# Shaping a minibinder against a DUF2911 domain-containing protein

A glutamine stands beside a patch of valine, leucine and isoleucine side chains on the strands of the target, a DUF2911 domain-containing protein from a Saprospiraceae bacterium. The binder facing it is a 70-residue miniprotein. Nothing here has been tested at the bench: structures and effects on binding alike are a model's predictions.

Target sequence: MKTKLLLLTLVVSLAACKHDPKPNQTTAPPVVQDNTTKEEAVPSVKVAFAKIDNDFLNKVRDQKPAPMITDSIWHHYVGISIRIKDPLIYKGDWIDLLPGGDYKSGKYSRTLDQGKFVFDEQSQKLELRSSQQDSSSEWRVKVDPDAMLLIGTEKYQNNPWQIKLVRKYAIPSESSGN

Starting binder: MKYKTVKELEKGNFDKMEAAYGGNYKVSVFDNDEETIFVNQYYDKEKDITEYYIYVEKDKKLTFYTYEEK

Predicted structure:
């Protein structure tokens, strides 16, 4: 089979929320994501989530402080999966990783989820377990001065997401729109 | 703007993270001080080709392009 370069250029401005990726990306990103994409070549792993059990609470208590991820409120900027048509549809979404291992997340003024996290500095992995929902996720992480990059792992079967978050110091305002 | 293949990105001055998901799916992120590049790739067994979906974030603009290989 010969290599064929099909070039279709689409410039998407951050102020423009109406851009479609190439066809065949129809699945919405997982707001309750942990199970939404499991039918799309999902591995045979059976665990969709894990609860906040005593072993996890011990890891939360014993983890090293990570001010580089806890000093800020992270605004969702770009979310990529093969099933999305618009990587900017999550404007106003945020996550706050608190010192001590609690997290909150939401959209604009609304808190929509909370739970516990563990960040492993050696592996650069971030694990979130909700206390409100049957929802867990694990991410490989790179933290820069202005941004945090997340790429989902296979641990909780429904995580083919790549996310860029922007470092901020307040929850997003609905009046800004951007 | 120059559109790059994944092979060209792998030779470039980027940090890379990647994950493979069972069977035919792989994701990668390449980033440096100037840009972040998100790559989704799928192997289509029926056509025996690999499809690449690439998003480039630079200067607060997001550019999308695709190509196939093999």
């Amino acid at each position: 089979m010969k290599t064929k370069l099909l070039l279709l250029t689409l410039v998407v401005s951050l102020a423009a929320c109406k851009h479609d990726p190439k066809p065949n990306q129809t699945t919405a990103p997982p707001v309750v994501q942990d199970n939404t994409t499991k039918e799309e070549a999902v591995p045979s792993v059976k665990v969709a989530f894990a609860k906040i059990d005593n072993d996890f609470l011990n890891k939360v208590r014993d983890q090293k402080p990570a001010p580089m991820i806890t000093d800020s409120i992270w605004h969702h900027y770009v979310g990529i999966s093969i099933r999305i048509k618009d990587p900017l549809i999550y404007k106003g979404d945020w996550i706050d990783l608190l010192p001590g291992g609690d997290y909150k997340s939401g959209k604009y003024s609304r808190t929509l989820d909370q739970g516990k996290f563990v960040f492993d500095e050696q592996s650069q992995k971030l694990e979130l377990r909700s206390s409100q929902q049957d929802s867990s996720s694990e991410w490989r992480v790179k933290v820069d001065p202005d941004a945090m990059l997340l790429i989902g792992t296979e641990k909780y079967q429904n995580n083919p997401w790549q996310i860029k978050l922007v470092r901020k110091y307040a929850i997003p305002s609905e009046s800004s729109g951007n | 703007m120059k559109y790059k293949t994944v092979k060209e990105l792998e030779k470039g001055n980027f940090d890379k993270m990647e994950a493979a998901y069972g069977g035919n799916y792989k994701v990668s992120v390449f980033d440096n001080d100037e840009e972040t590049i998100f790559v989704n790739q799928y192997y289509d067994k029926e056509k025996d080709i690999t499809e690449y979906y690439i998003y480039v974030e630079k200067d607060k603009k997001l550019t999308f392009y695709t190509y196939e290989e093999k």

That glutamine is the target's Q162, and its hydrophobic neighbors are V78, I80, L149 and I151. Around them lie the basic R140, K142 and K164 and several loops. Each round mutates the binder, starting from the best design so far.

## Round 1: L62->G

The binder's L62, in strand 5, packs against the target's P87 and forms a backbone hydrogen bond with its V12. Engineered into the starting design, L62->G loosens predicted binding. The variant cannot be placed on the target with confidence. Glycine probably both removes the packing and makes the strand more flexible, and the leucine stays.

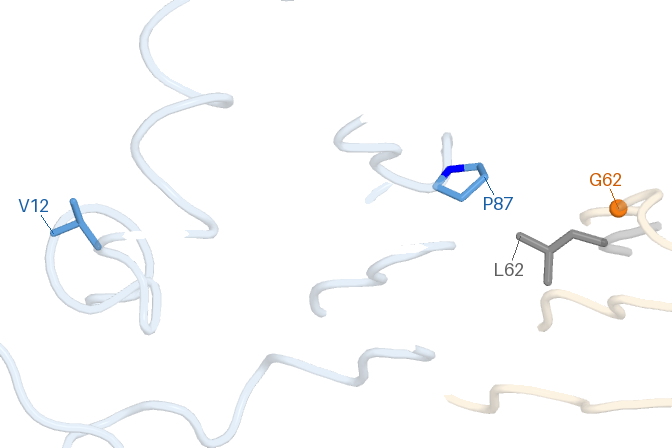
L62->G with target V12 and P87; close-ups show the old side chain in gray, the new one in orange and target residues in blue. The close-ups each come from a single predicted structure, whose polar contacts are dashed; the text goes by what most predictions agree on, which may be fewer bonds.

## Round 2: A19->S + F38->I

A19, in strand 1, only grazes the target's I151 and G152, while F38, in strand 3, rests on its V78, I80 and Q162. Were the binder to take on both mutations, the expected result would be a large loss of binding. No reliable pose emerges, and the pair is dropped. Isoleucine may cover the hydrophobic patch less well than a ring, but the two effects cannot be separated.

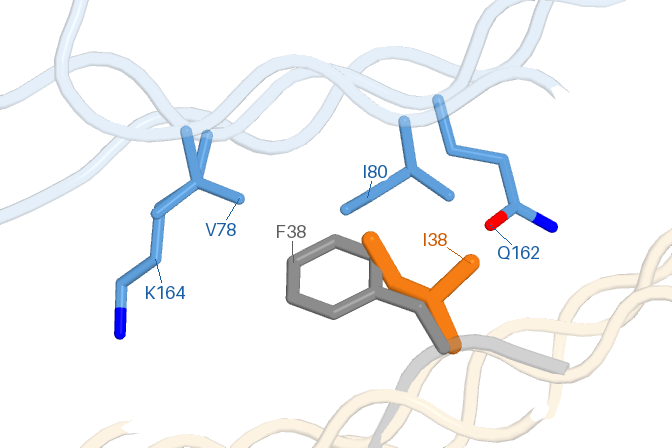
F38->I, overlaid on the earlier pose, with target V78, I80, Q162 and K164.

## Round 3: A19->I + K60->E

A19 again starts from its faint contacts, and K60, in a loop, brushes the target's L14 and Y77. The predicted call for the pair is improved binding, and both are carried forward.

I19 packs against the target's R140, I151 and T153, while E60 just skims Y77. The pose shifts, and the binder's Y3 and Y21 give up some packing. Filling the space above I151 is a plausible source of the gain, though neither mutation is tested alone.

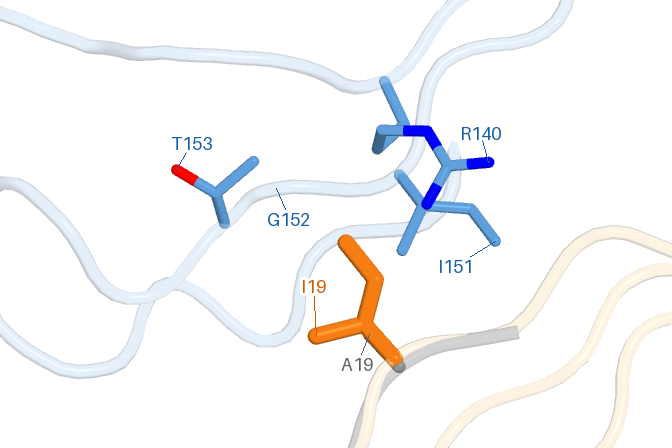
A19->I with target R140, I151, G152 and T153.

## Round 4: Y55->F

Y55, in strand 4, now lies against the target's I80 and P87. Introduced into the best design so far, Y55->F weakens modelled binding. F55 keeps I80 but loses P87, and among other changes the binder's Y21 loses its hydrogen bond to the target's N159. The hydroxyl may give the ring the reach to span both partners, so tyrosine is retained.

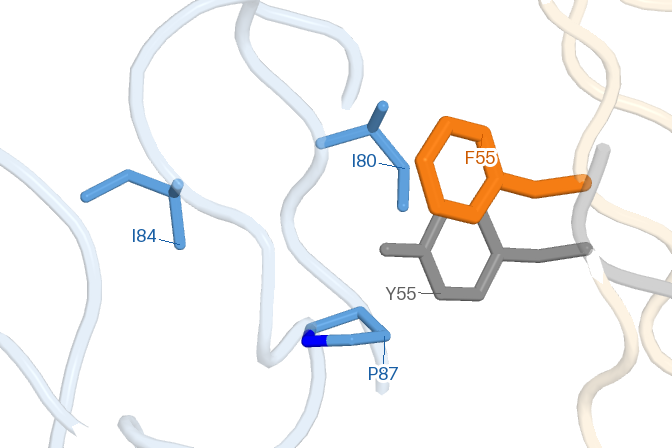
Y55->F with target I80, I84 and P87.

## Round 5: Y21->Q + F38->H

Y21, in strand 1, hydrogen-bonds to the backbone of the target's G152 and N159 and packs along E154, N158, N159 and P160. F38 covers the target's V78, I80 and Q162. With both replaced, the binder would be expected to bind far more weakly. The model finds no convincing pose, and neither mutation is kept. Two large rings give way to more polar side chains at once, so either could be responsible.

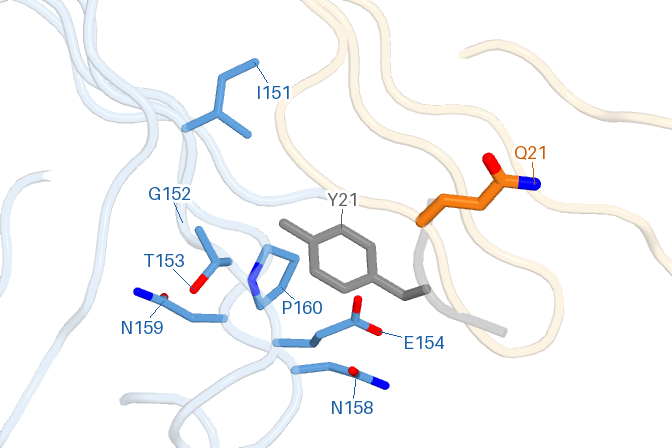
Y21->Q, overlaid on the earlier pose, with target I151 to E154 and N158 to P160.

## Round 6: V29->N

V29, in strand 2, packs against the target's I151 and Q162. For V29->N, the computed verdict is stronger binding, and the variant becomes the best design so far.

N29 trades that packing for a hydrogen bond to Q162. As the pose shifts, the binder's S28 adds a backbone hydrogen bond to the same glutamine and F38 reaches the target's L149, although Y25 and D31 lose some packing. The likely benefit is that a glutamine enclosed by the interface gains polar partners, which valine's side chain cannot supply.

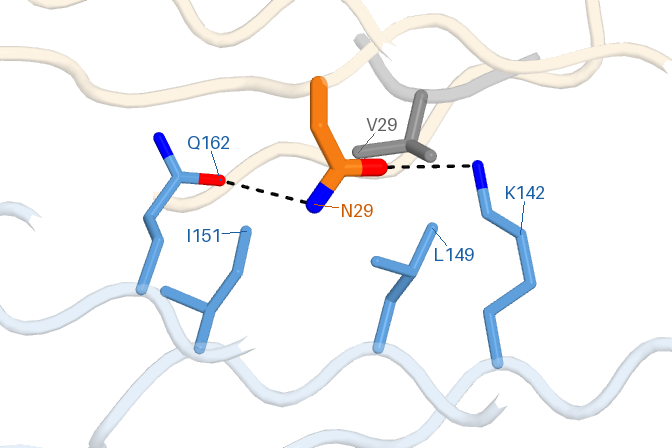
V29->N with target K142, L149, I151 and Q162.

## Round 7: K61->E

K61, in strand 5, makes only glancing contact with the target's Y77. Built into the best design so far, K61->E sharply loosens predicted binding and is discarded. E61 has no lasting target contact, and in the shifted pose the binder's Y53 meets the target's R83. These contacts do not explain so large a loss; the charge reversal may act indirectly.

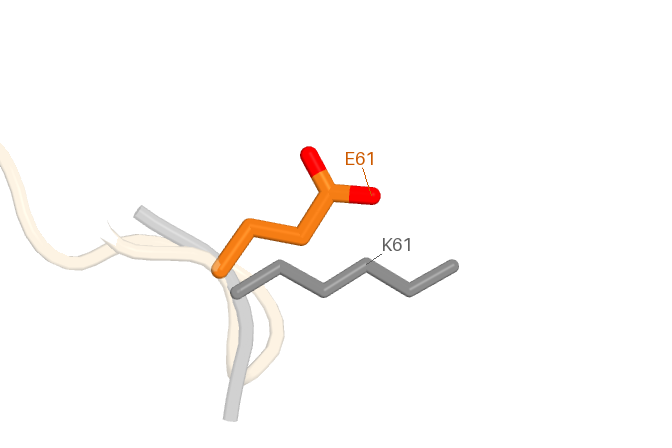
K61->E, with no target residue near enough to draw.

## Round 8: N29->D

N29 holds its hydrogen bond to the target's Q162. Were it to become aspartate, the predicted result would be a severe loss of binding. No trustworthy pose is found, and asparagine stays. Aspartate has nearly the same shape but cannot donate a side-chain hydrogen bond, and its charge is probably costly to bury beside the target's L149 and I151.

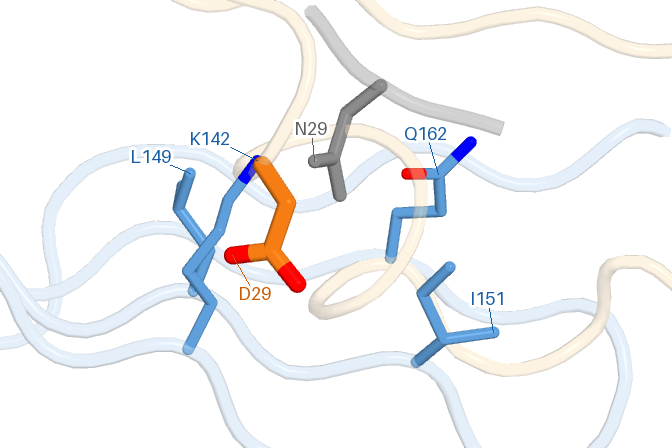
N29->D, overlaid on the earlier pose, with target K142, L149, I151 and Q162.

## Round 9: Y53->E

Y53, in strand 4, has no persistent contact with the target. The modelled call for Y53->E is improved binding, and it is carried forward. E53 makes no persistent contact either; the pose shifts and the binder's F38 lets go of the target's L149. The contacts leave this gain unexplained.

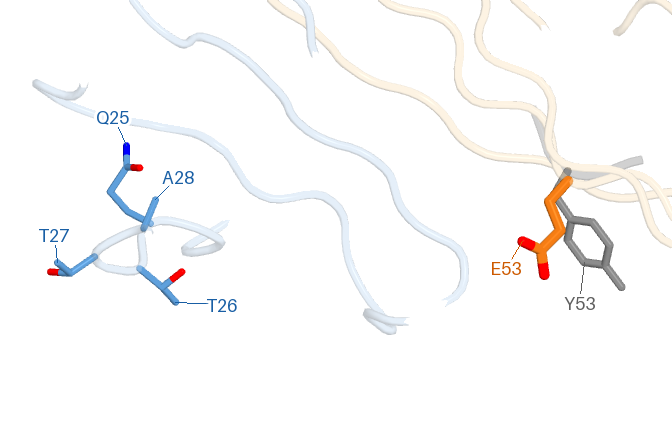
Y53->E with target Q25, T26, T27 and A28.

## Round 10: K61->E + F64->H

In strand 5, K61 grazes the target's Y77, and F64 has no regular partner on the target. Added to the best design so far, the two mutations weaken predicted binding and are set aside. E61 still grazes Y77 and H64 stays clear, so the contacts offer no reason. The direction matches round 7, although the drop is smaller here.

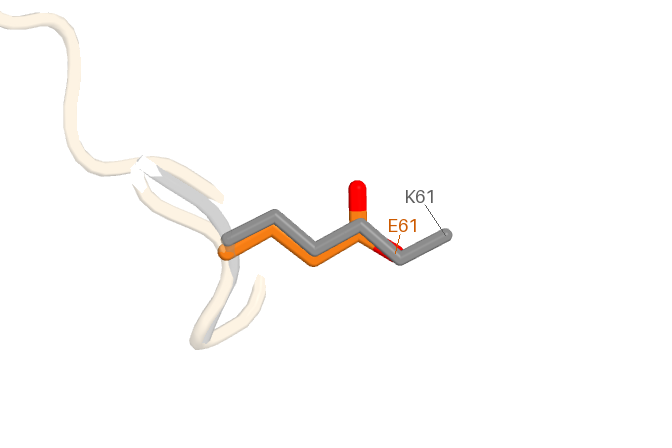
K61->E, with no target residue within drawing range.

## Round 11: S28->A + N29->T

Both residues hydrogen-bond to the target's Q162, S28 through its backbone. If the binder took on this pair, binding would be expected to weaken, so neither is adopted.

In the shifted pose, T29 still bonds to Q162 and the binder's N40 joins it, but A28 loses the backbone bond and only brushes the target's I151 and Q162. The geometry around the glutamine seems to matter beyond simply having a partner for it, though the loss cannot be assigned to either mutation.

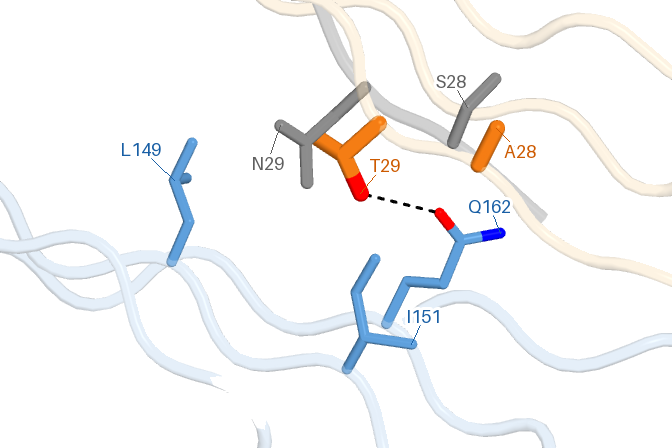
S28->A + N29->T with target L149, I151 and Q162.

## Round 12: Y21->L + N29->V

Y21 bonds to the backbone of the target's G152 and N159 and packs on E154 and P160, while N29 bonds to its Q162. The predicted call for this pair is greatly weakened binding. The variant has no dependable pose and is dropped. Neither new side chain can form hydrogen bonds, which probably undermines two polar anchors together.

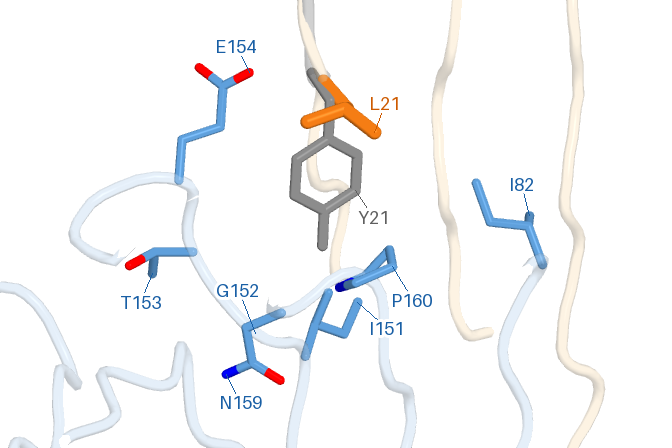
Y21->L, overlaid on the earlier pose, with target I82, I151 to E154, N159 and P160.

## Round 13: Y21->L

Here only Y21 changes, from the same contacts with the target's G152, E154, N159 and P160. On its own, Y21->L loosens modelled binding, though less than the preceding pair, and tyrosine remains.

L21 packs on N159 and P160 but makes neither backbone bond. The pose shifts, and the binder's D15 loses its salt bridge to the target's K142, which instead hydrogen-bonds to N29 and the D15 backbone. These target loops appear to need both tyrosine's reach and its hydroxyl. The comparison also suggests that N29->V deepens the loss in round 12.

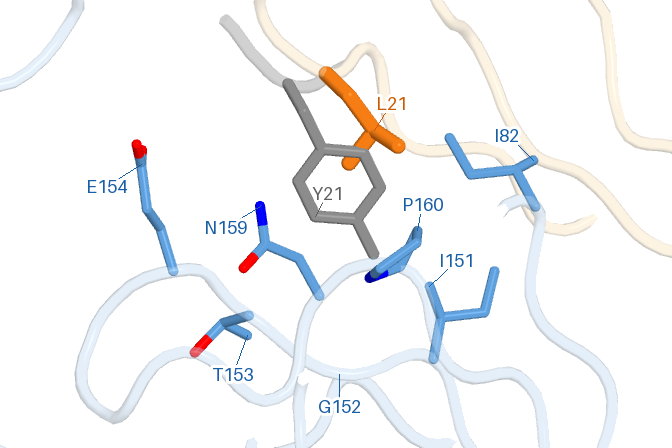
Y21->L with target I82, I151 to E154, N159 and P160.

## Round 14: F38->H

F38 sits on the target's V78, I80 and Q162. Were histidine to replace it, the predicted result would be a large loss of binding. The model cannot settle on a pose, and phenylalanine is kept. A smaller, polar ring probably suits this hydrophobic patch poorly, and this mutation could by itself account for round 5.

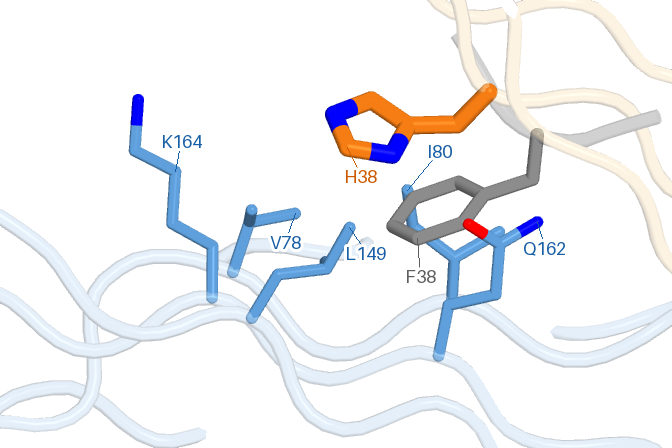
F38->H with target V78, I80, L149, Q162 and K164.

## Round 15: N40->H

N40, in strand 3, packs against the target's I82. For N40->H, computed binding is about unchanged, and the mutation is not adopted. H40 packs on the target's I80, S81 and P160 instead, while the binder's Y21 loses its bond to N159. The gains and losses may simply cancel.

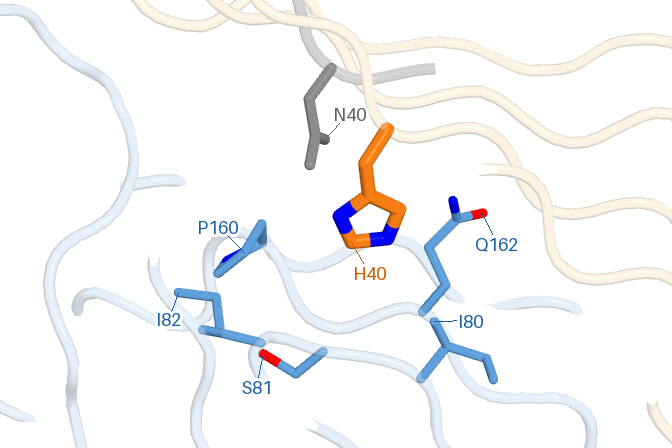
N40->H with target I80, S81, I82, P160 and Q162.

## Round 16: F64->H

F64 makes no sustained contact with the target. Engineered into the best design so far, F64->H roughly preserves predicted binding and is not carried forward. H64 also stays off the target, although the binder's F38 regains the target's L149 and Y55 bonds to the backbone of its I84. This neutral result points to K61->E as the likelier cause of the loss in round 10.

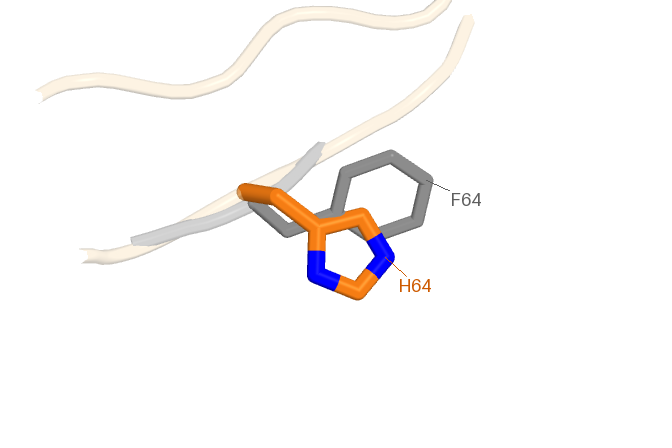
F64->H, with the old binder overlaid on the new pose and no target residue near enough to draw.

## What this target wants from a binder

The best design overall comes from round 9 and carries A19->I + V29->N + Y53->E + K60->E. Its interface is modelled with confidence, and it is predicted to bind far better than the starting design.

Final binder: MKYKTVKELEKGNFDKMEIAYGGNYKVSNFDNDEETIFVNQYYDKEKDITEYEIYVEKDEKLTFYTYEEK

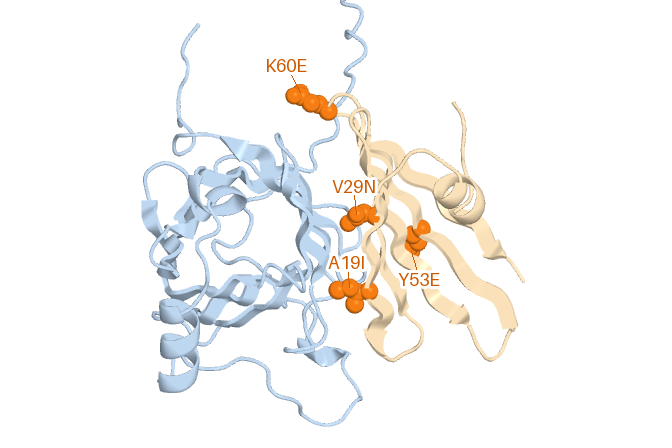
The final complex, with the target in pale blue, the binder in pale orange and side chains that differ from the start as orange spheres.

The predictions favor neutral hydrogen-bonding partners for the target's Q162, supplied by the binder's N29 and the backbones of S28 and V39. Around them they favor hydrophobic cover: F38 on the target's V78 and I80, and M17, I19 and V27 on its I151. Tyrosine is preferred at binder position 21, where it bonds to the target's loop backbone, and at 55, where it spans I80 and P87. L62 adds packing on that proline.

At the rim, the binder's D15 and D31 pair with the target's K142, and E57 with its K164, though no round mutates these acids. Binder positions 40 and 64 tolerate histidine, and glutamate is favored at 53 for reasons the contacts do not reveal.

The predictions argue against a negative charge at binder positions 29 or 61, a polar ring at 38, glycine at 62, and removing the tyrosine hydroxyl at 21 or 55.